The target is a type IV toxin-antitoxin system AbiEi family antitoxin domain-containing protein from Actinomycetota.

Target sequence: MAKIDDIYEAVDDFGLITSAEAAELGMSRAEMVQQEKLGKLVRVARGVYRMPIWPSQPQAPYAVAVKAAGEGAFLCGESVVALLGLAPTDPTKMRLASPRRCRRNLGPGVTLERMGGTIPVYLEGIACQPLPAAIAAASKTMGADRAVEAASEALARGYITKEEEERIKEEITR

Starting binder: PSLDDFAENFAKVLNKAQADGSDDDAEEVKREYREYKKKLLPDERKFVEKQFEKYLEAFKAMN

Modelled complex:
Amino acid sequence: MAKIDDIYEAVDDFGLITSAEAAELGMSRAEMVQQEKLGKLVRVARGVYRMPIWPSQPQAPYAVAVKAAGEGAFLCGESVVALLGLAPTDPTKMRLASPRRCRRNLGPGVTLERMGGTIPVYLEGIACQPLPAAIAAASKTMGADRAVEAASEALARGYITKEEEERIKEEITR
Amino acid sequence: PSLDDFAENFAKVLNKAQADGSDDDAEEVKREYREYKKKLLPDERKFVEKQFEKYLEAFKAMN
Repeated sequence: MAKIDDIYEAVDDFGLITSAEAAELGMSRAEMVQQEKLGKLVRVARGVYRMPIWPSQPQAPYAVAVKAAGEGAFLCGESVVALLGLAPTDPTKMRLASPRRCRRNLGPGVTLERMGGTIPVYLEGIACQPLPAAIAAASKTMGADRAVEAASEALARGYITKEEEERIKEEITR
Repeated sequence: PSLDDFAENFAKVLNKAQADGSDDDAEEVKREYREYKKKLLPDERKFVEKQFEKYLEAFKAMN
């Protein structure tokens, strides 16, 4: 049987673990509720728990949202631009994707779309849509000018190649 | 934690999964509950099942 120390050893870089992940370690969902009642875990979203003391991280809300969206979920579109601070974005919105059909209601301003065939990358420790595709998709929500700004900034920071920047700009301005 | 606490916790998480329409989560909770009950003595299992049904009914009424 799993113990709380096994949970603590399995948390991610944000101190997070899901109910499903804990179950794979042998700690039932009822046991996770009990650990929360005892102050050994903090519930930060439906089915998402954090170690009680963890360093403050500005990206933590994105990490929590990805965990809450389920296995295989990742940030997409404008939310990847927001995570990296590549251009101004709408702070009331969060965009997530999953390879599977998803019926979860994640709250106001949070979208979860089905996106098959995408291999996520890790940016700032968070699963994300690959940056070129994310910037191109973001043009639909933040406009072409800001998406071009994001592409130029991504190139300047070394996240993408010049060839990728040119392809993104062509896609946005088509 | 007491047998009553676990009965309540299982009922709470099952009700949340069912209220949210997450069939996969609900089936996982049911599997976990069955495995938990296997570890109990007959009288303990009878008590937990009674309490679980009581709590589940109460949580459903609050949805």

All structures and binding outcomes here are computed predictions, not measurements.

## Trial 1: F10I and E32N

Problem: What verdict do F10I and E32N earn against the starting binder, the first template?

Solution: Unfavourable; predicted binding falls sharply. In the template, F10 rests on target A30, while E32 forms a salt bridge and a backbone hydrogen bond with target R29. The variant cannot be placed reliably. Shorter, uncharged asparagine cannot keep that bridge, though F10I may also contribute.

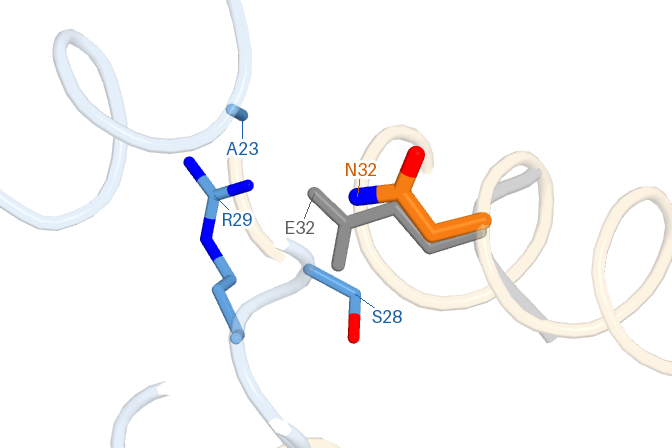
E32N, overlaid on the template's pose, with the old side chain gray, the new one orange and target A23, S28 and R29 blue. Each close-up shows one of several predicted models, with close polar atoms joined by dashes; the discussion ignores those that don't recur across predictions.

## Trial 2: D20S

Problem: Does D20S hurt binding to the target?

Solution: Yes, predicted binding suffers badly. Binder D20, on helix 1, lies against target R46 and forms a salt bridge with it. With serine, no dependable complex emerges, suggesting that a small hydroxyl cannot replace the negative charge.

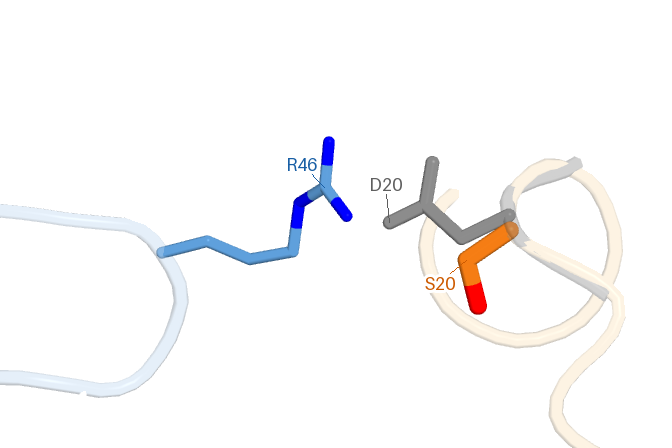
D20S beside target R46, overlaid on the template's pose.

## Trial 3: N9I and E32T

Problem: Do N9I and E32T leave affinity intact?

Solution: No, predicted affinity drops steeply, and the binder's position becomes uncertain. Binder N9 hydrogen-bonds to target Q34, K37 and the backbone of A30. Isoleucine's side chain cannot make these bonds, and threonine lacks the charge to pair with target R29. Either loss could be responsible.

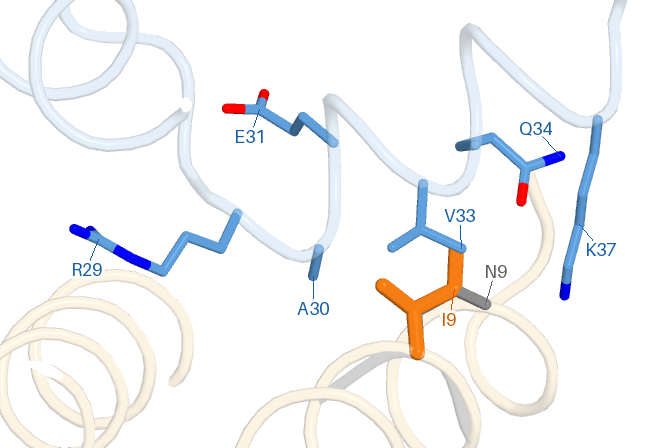
N9I near target A30, V33, Q34 and K37, overlaid on the template's pose.

## Trial 4: P1Y and E8K

Problem: Would P1Y with E8K be a gain or a loss?

Solution: A predicted loss. Binder P1 sits against target Q34, and binder E8 only grazes target K37. Lysine might repel K37, or tyrosine might crowd the binder's N-terminus, but without a trustworthy structure the cause stays open.

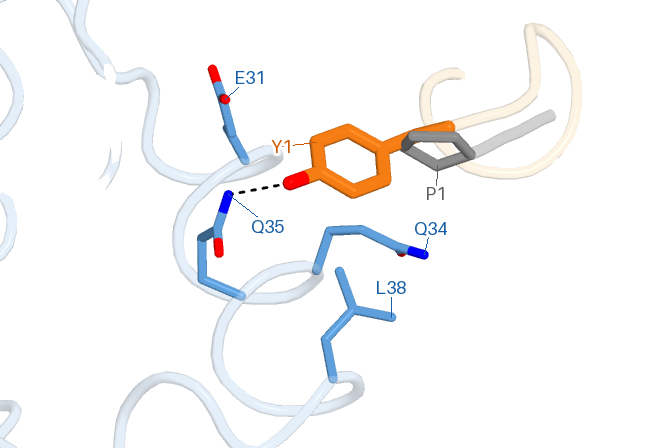
P1Y with target E31, Q34, Q35 and L38.

## Trial 5: K16Y and D25L

Problem: Do K16Y and D25L cost anything in binding?

Solution: Yes, modelled binding weakens, with no clear binding position. K16Y removes a positive charge close to target R43, which in principle eases repulsion, while D25L removes helix 2's salt bridge to target R104. Losing the acid may outweigh any relief, but the two effects cannot be separated.

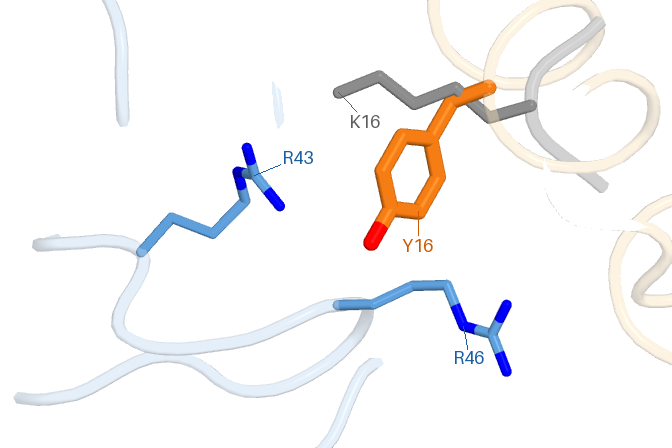
K16Y with target R43 and R46.

## Trial 6: E32Q

Problem: Does E32Q retain, exceed or fall short of the template's binding?

Solution: It is predicted to fall short. Glutamine keeps glutamate's size but not its charge. The binder docks differently, with residue 32 leaving target S28 and R29 for target Y8 and I53. The salt bridge to R29 therefore seems to help hold the original arrangement.

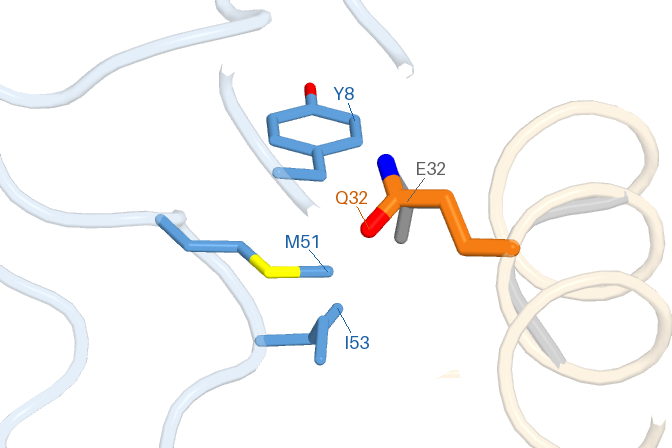
E32Q with target Y8, M51 and I53, the template overlaid on the new pose.

## Trial 7: F6Y and V29Y

Problem: What is the verdict on F6Y with V29Y?

Solution: Unfavourable; computed binding goes far down. Binder F6 lies against target A30 and E31, while binder V29 hardly reaches target R29. Both changes add bulk and a hydroxyl, which may disturb the fit, but the variant's placement is too uncertain to tell.

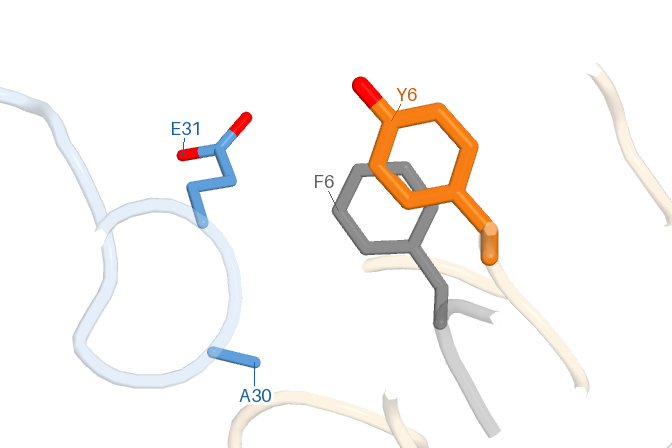
F6Y with target A30 and E31.

## Trial 8: D25N and E28D

Problem: Do D25N and E28D harm binding?

Solution: Yes, predicted binding suffers. In the template, D25 pairs with target R104 and E28 leans on target R29. The variant sits differently: its N25 hydrogen-bonds to the backbone of target L38, and its D28 forms a salt bridge with target K40. These contacts apparently do not make up for the original ones.

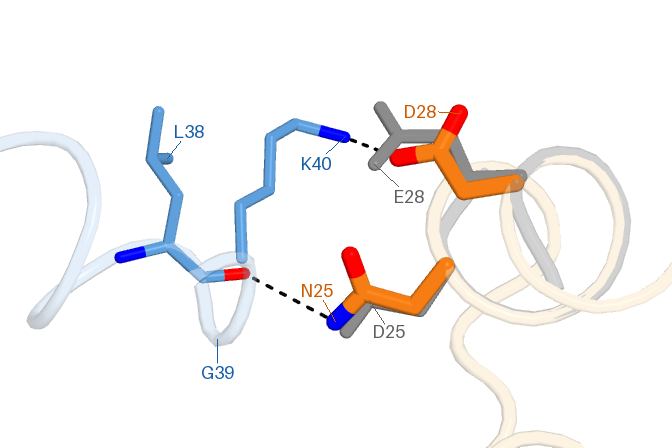
D25N and E28D with target L38, G39 and K40, the template overlaid on the new pose.

## Trial 9: F6M

Problem: Does F6M leave affinity where it is?

Solution: No, predicted affinity increases greatly, and this variant becomes the template. On binder helix 1, phenylalanine touches target A30 and E31, whereas methionine keeps only A30. A flexible hydrophobic chain may settle against the target helix more easily than a rigid ring, though the contacts alone do not explain so large a gain.

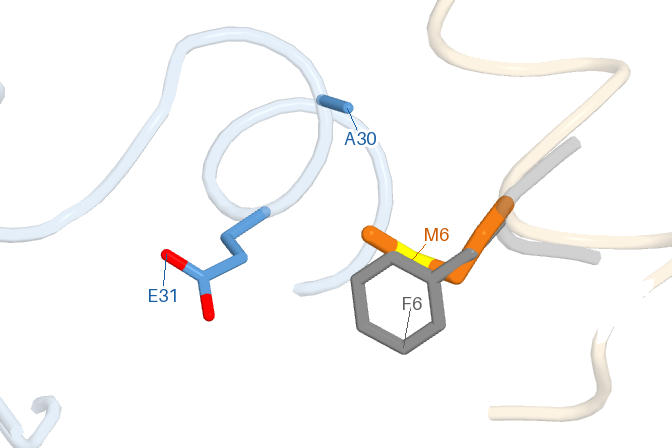
F6M with target A30 and E31.

## Trial 10: D5E and N9E

Problem: Are D5E and N9E together a gain or a loss?

Solution: A large predicted loss. Binder residue 5 only brushes target Q34 either way. Binder E9 still contacts target A30, V33 and Q34 and forms a salt bridge with K37, but the hydrogen bond to A30's backbone disappears. Binder E8 also loses the bridge it makes to K37 in the current template, and binder K12 ends up near that like charge. The backbone bond may matter more than the new ion pair.

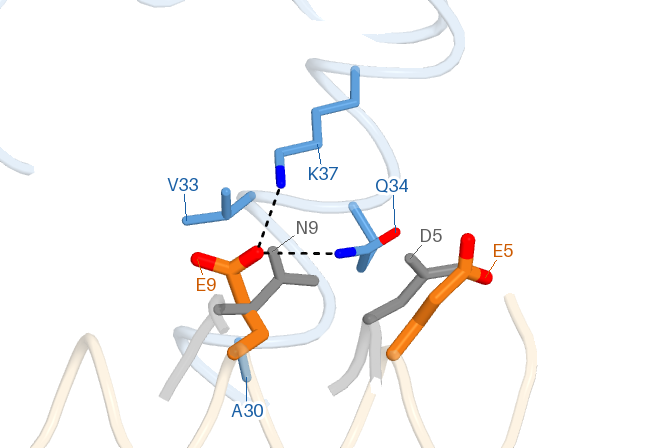
N9E and D5E with target A30, V33, Q34 and K37.

## Trial 11: D25P

Problem: Does D25P carry a cost in binding?

Solution: Yes, a heavy predicted cost, and no reliable complex remains. Proline removes the acid that pairs with target R104 and also constrains the backbone of binder helix 2. Lost charge, altered helix geometry or both could be at work.

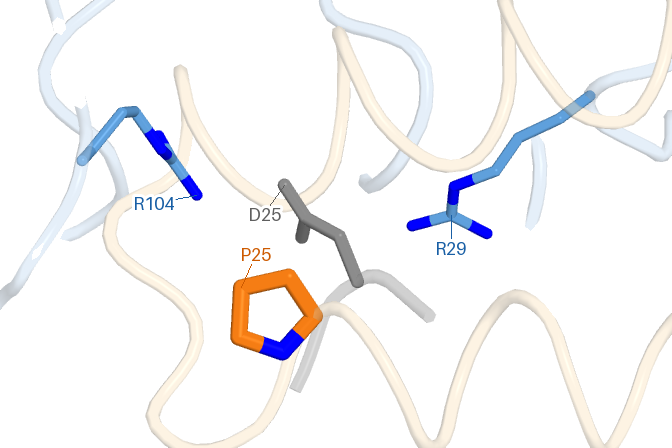
D25P with target R29 and R104, overlaid on the template's pose.

## Trial 12: E28A

Problem: Does E28A match, exceed or fall short of the template?

Solution: It roughly matches it in predicted binding, and the template stays unchanged. Binder E28 rests on target R29 without a salt bridge, and alanine gives up most of that contact. This side chain appears dispensable.

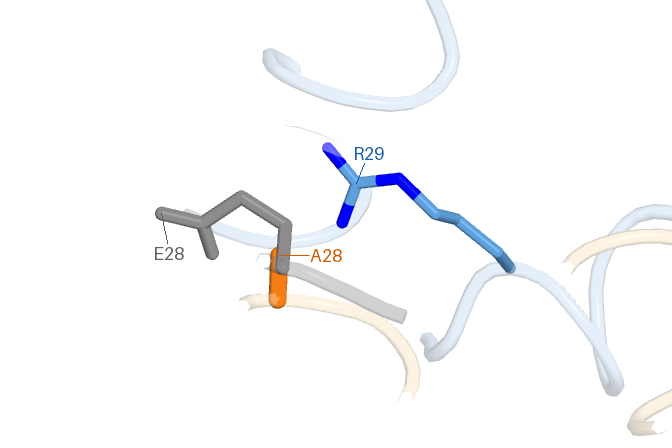
E28A with target R29.

## Trial 13: K12Y and E28A

Problem: What verdict does K12Y with E28A receive?

Solution: Favourable; predicted binding goes up, and both changes enter the template. Binder K12 scarcely meets target V33, but tyrosine lies against V33 and R43 and hydrogen-bonds to R43. Binder A28 again makes little contact with target R29. Since E28A alone is about neutral, the gain probably comes from tyrosine, which offers both a broad ring and a hydroxyl.

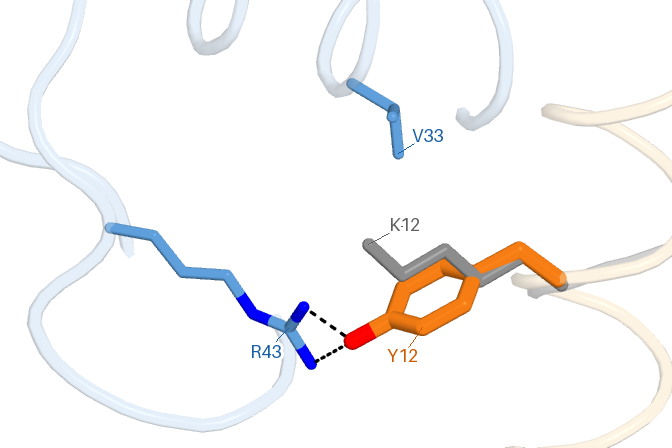
K12Y with target V33 and R43.

## Trial 14: Y12R and K39I

Problem: Do Y12R and K39I hurt binding?

Solution: Yes, predicted binding suffers severely, and the binder has no settled position. Arginine replaces the ring against target V33 and R43 with a positive charge that may repel R43. Binder K39 only skims target M1, so Y12R is the likelier cause, though it is not tested alone.

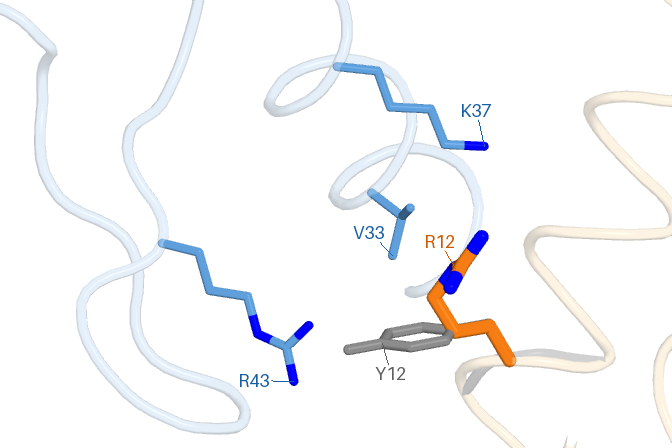
Y12R with target V33, K37 and R43, overlaid on the template's pose.

## Trial 15: N9A and E32F

Problem: Is affinity intact after N9A and E32F?

Solution: No, computed affinity plunges, with no convincing docked arrangement. Alanine cannot reproduce binder N9's hydrogen bonds to target A30, Q34 and K37, and phenylalanine cannot form binder E32's salt bridge to target R29. Nonpolar replacements seem poorly suited to at least one of these sites.

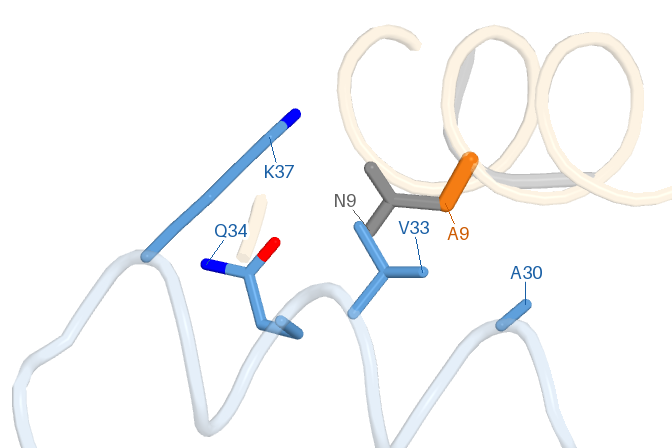
N9A with target A30, V33, Q34 and K37, overlaid on the template's pose.

## Trial 16: V13N and K39E

Problem: Would V13N with K39E bring a gain or a loss?

Solution: A large modelled loss. Binder V13 nestles against target R29, while binder K39 has only marginal contact with target M1. Polar asparagine may suit arginine's hydrocarbon stem less well than valine does. The variant's structure is unreliable, however, and the charge reversal could also matter.

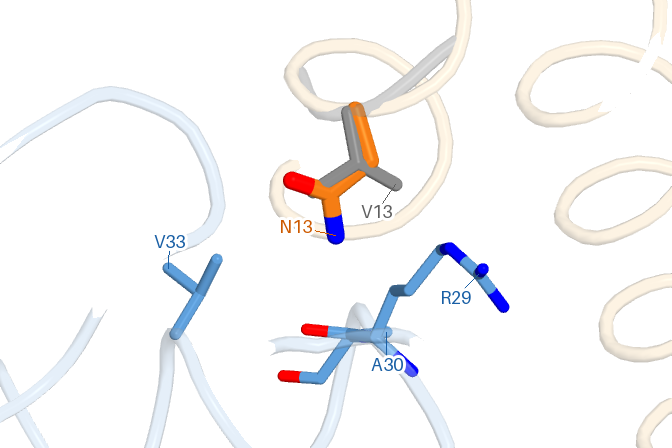
V13N with target R29, A30 and V33, overlaid on the template's pose.

## Trial 17: M6L and E32S

Problem: Do M6L and E32S cost any binding?

Solution: Yes, much of the predicted binding is lost, along with any well-defined placement. Branched leucine may fit target A30 differently from methionine, and serine cannot keep the salt bridge to target R29. E32S is a plausible cause given E32Q, but leucine's share is unknown.

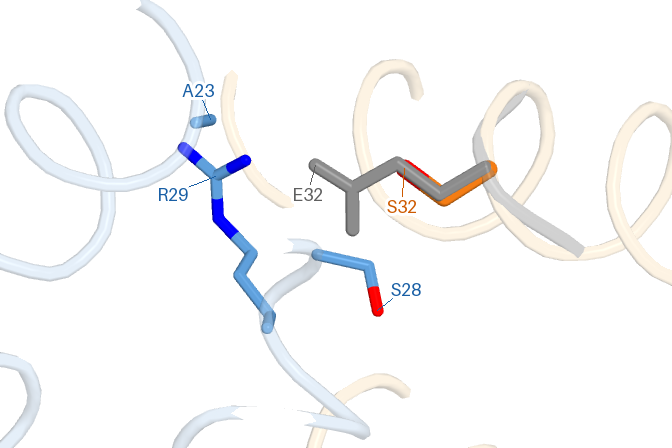
E32S with target A23, S28 and R29, overlaid on the template's pose.

## Trial 18: K16E and S22D

Problem: Does K16E with S22D retain, exceed or fall short of the template's binding?

Solution: It is predicted to exceed it, and both changes are kept. Binder E16 preserves lysine's contact with target R46 and adds a salt bridge to R43. In the binder's loop, S22 hardly meets target R104, whereas D22 forms salt bridges with both R46 and R104. Binder D20 gains a backbone-to-backbone hydrogen bond with target N105, and binder D25 trades its bridge to R104 for contact with target R29. Both new acids plausibly suit this arginine cluster, but neither can be credited alone.

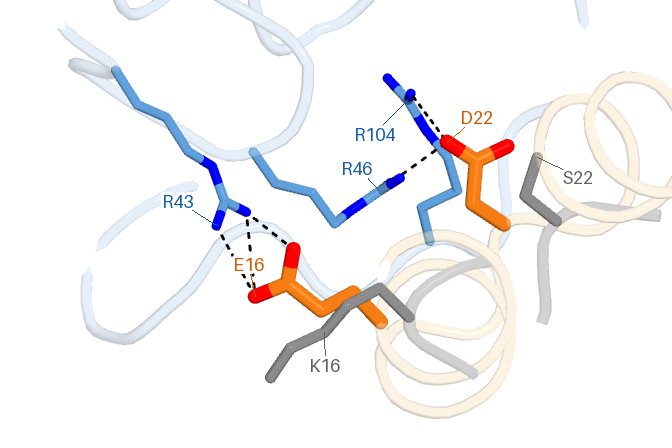
S22D and K16E with target R43, R46 and R104.

## The best design

The best design carries F6M, K12Y, K16E, S22D and E28A. It is predicted to bind far better than the start, with a confidently modelled interface.

Final sequence: PSLDDMAENFAYVLNEAQADGDDDDAEAVKREYREYKKKLLPDERKFVEKQFEKYLEAFKAMN

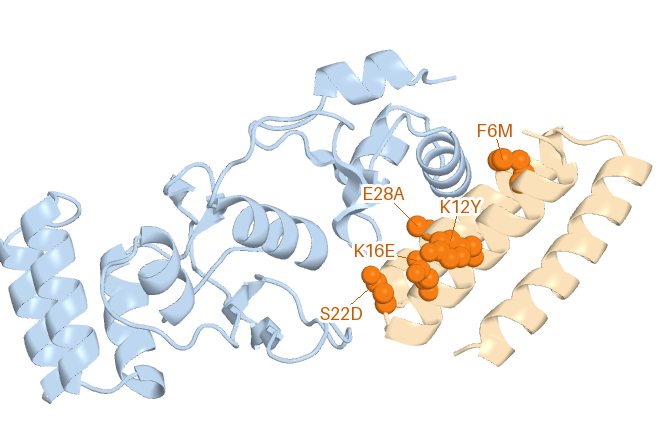
The whole final complex, with the target pale blue, the binder pale orange and side chains that differ from the start as orange spheres.

## What the target wants

The predictions favour acidic side chains facing the target's arginines. Binder E32 pairs with target R29 and binder D20 with target R46, and a single uncharged replacement at either position lowers predicted binding. Binder E16, D22 and D25 extend this network across target R43, R46, R104 and R29. Binder position 28, which makes no salt bridge in this arrangement, tolerates alanine.

Along the target helix from R29 to K37, the predictions favour a close fit from binder helix 1: methionine over phenylalanine at 6, a hydrogen-bonding asparagine at 9 and tyrosine at 12, with hydrophobic F10 and V13 retained. The evidence for positions 9, 10 and 13 is less direct, since they change only alongside other residues.

The predictions argue against removing the acids at binder positions 20 and 32 or placing proline at 25. More tentatively, they disfavour replacing binder N9 and putting positive charge next to target R43 or K37.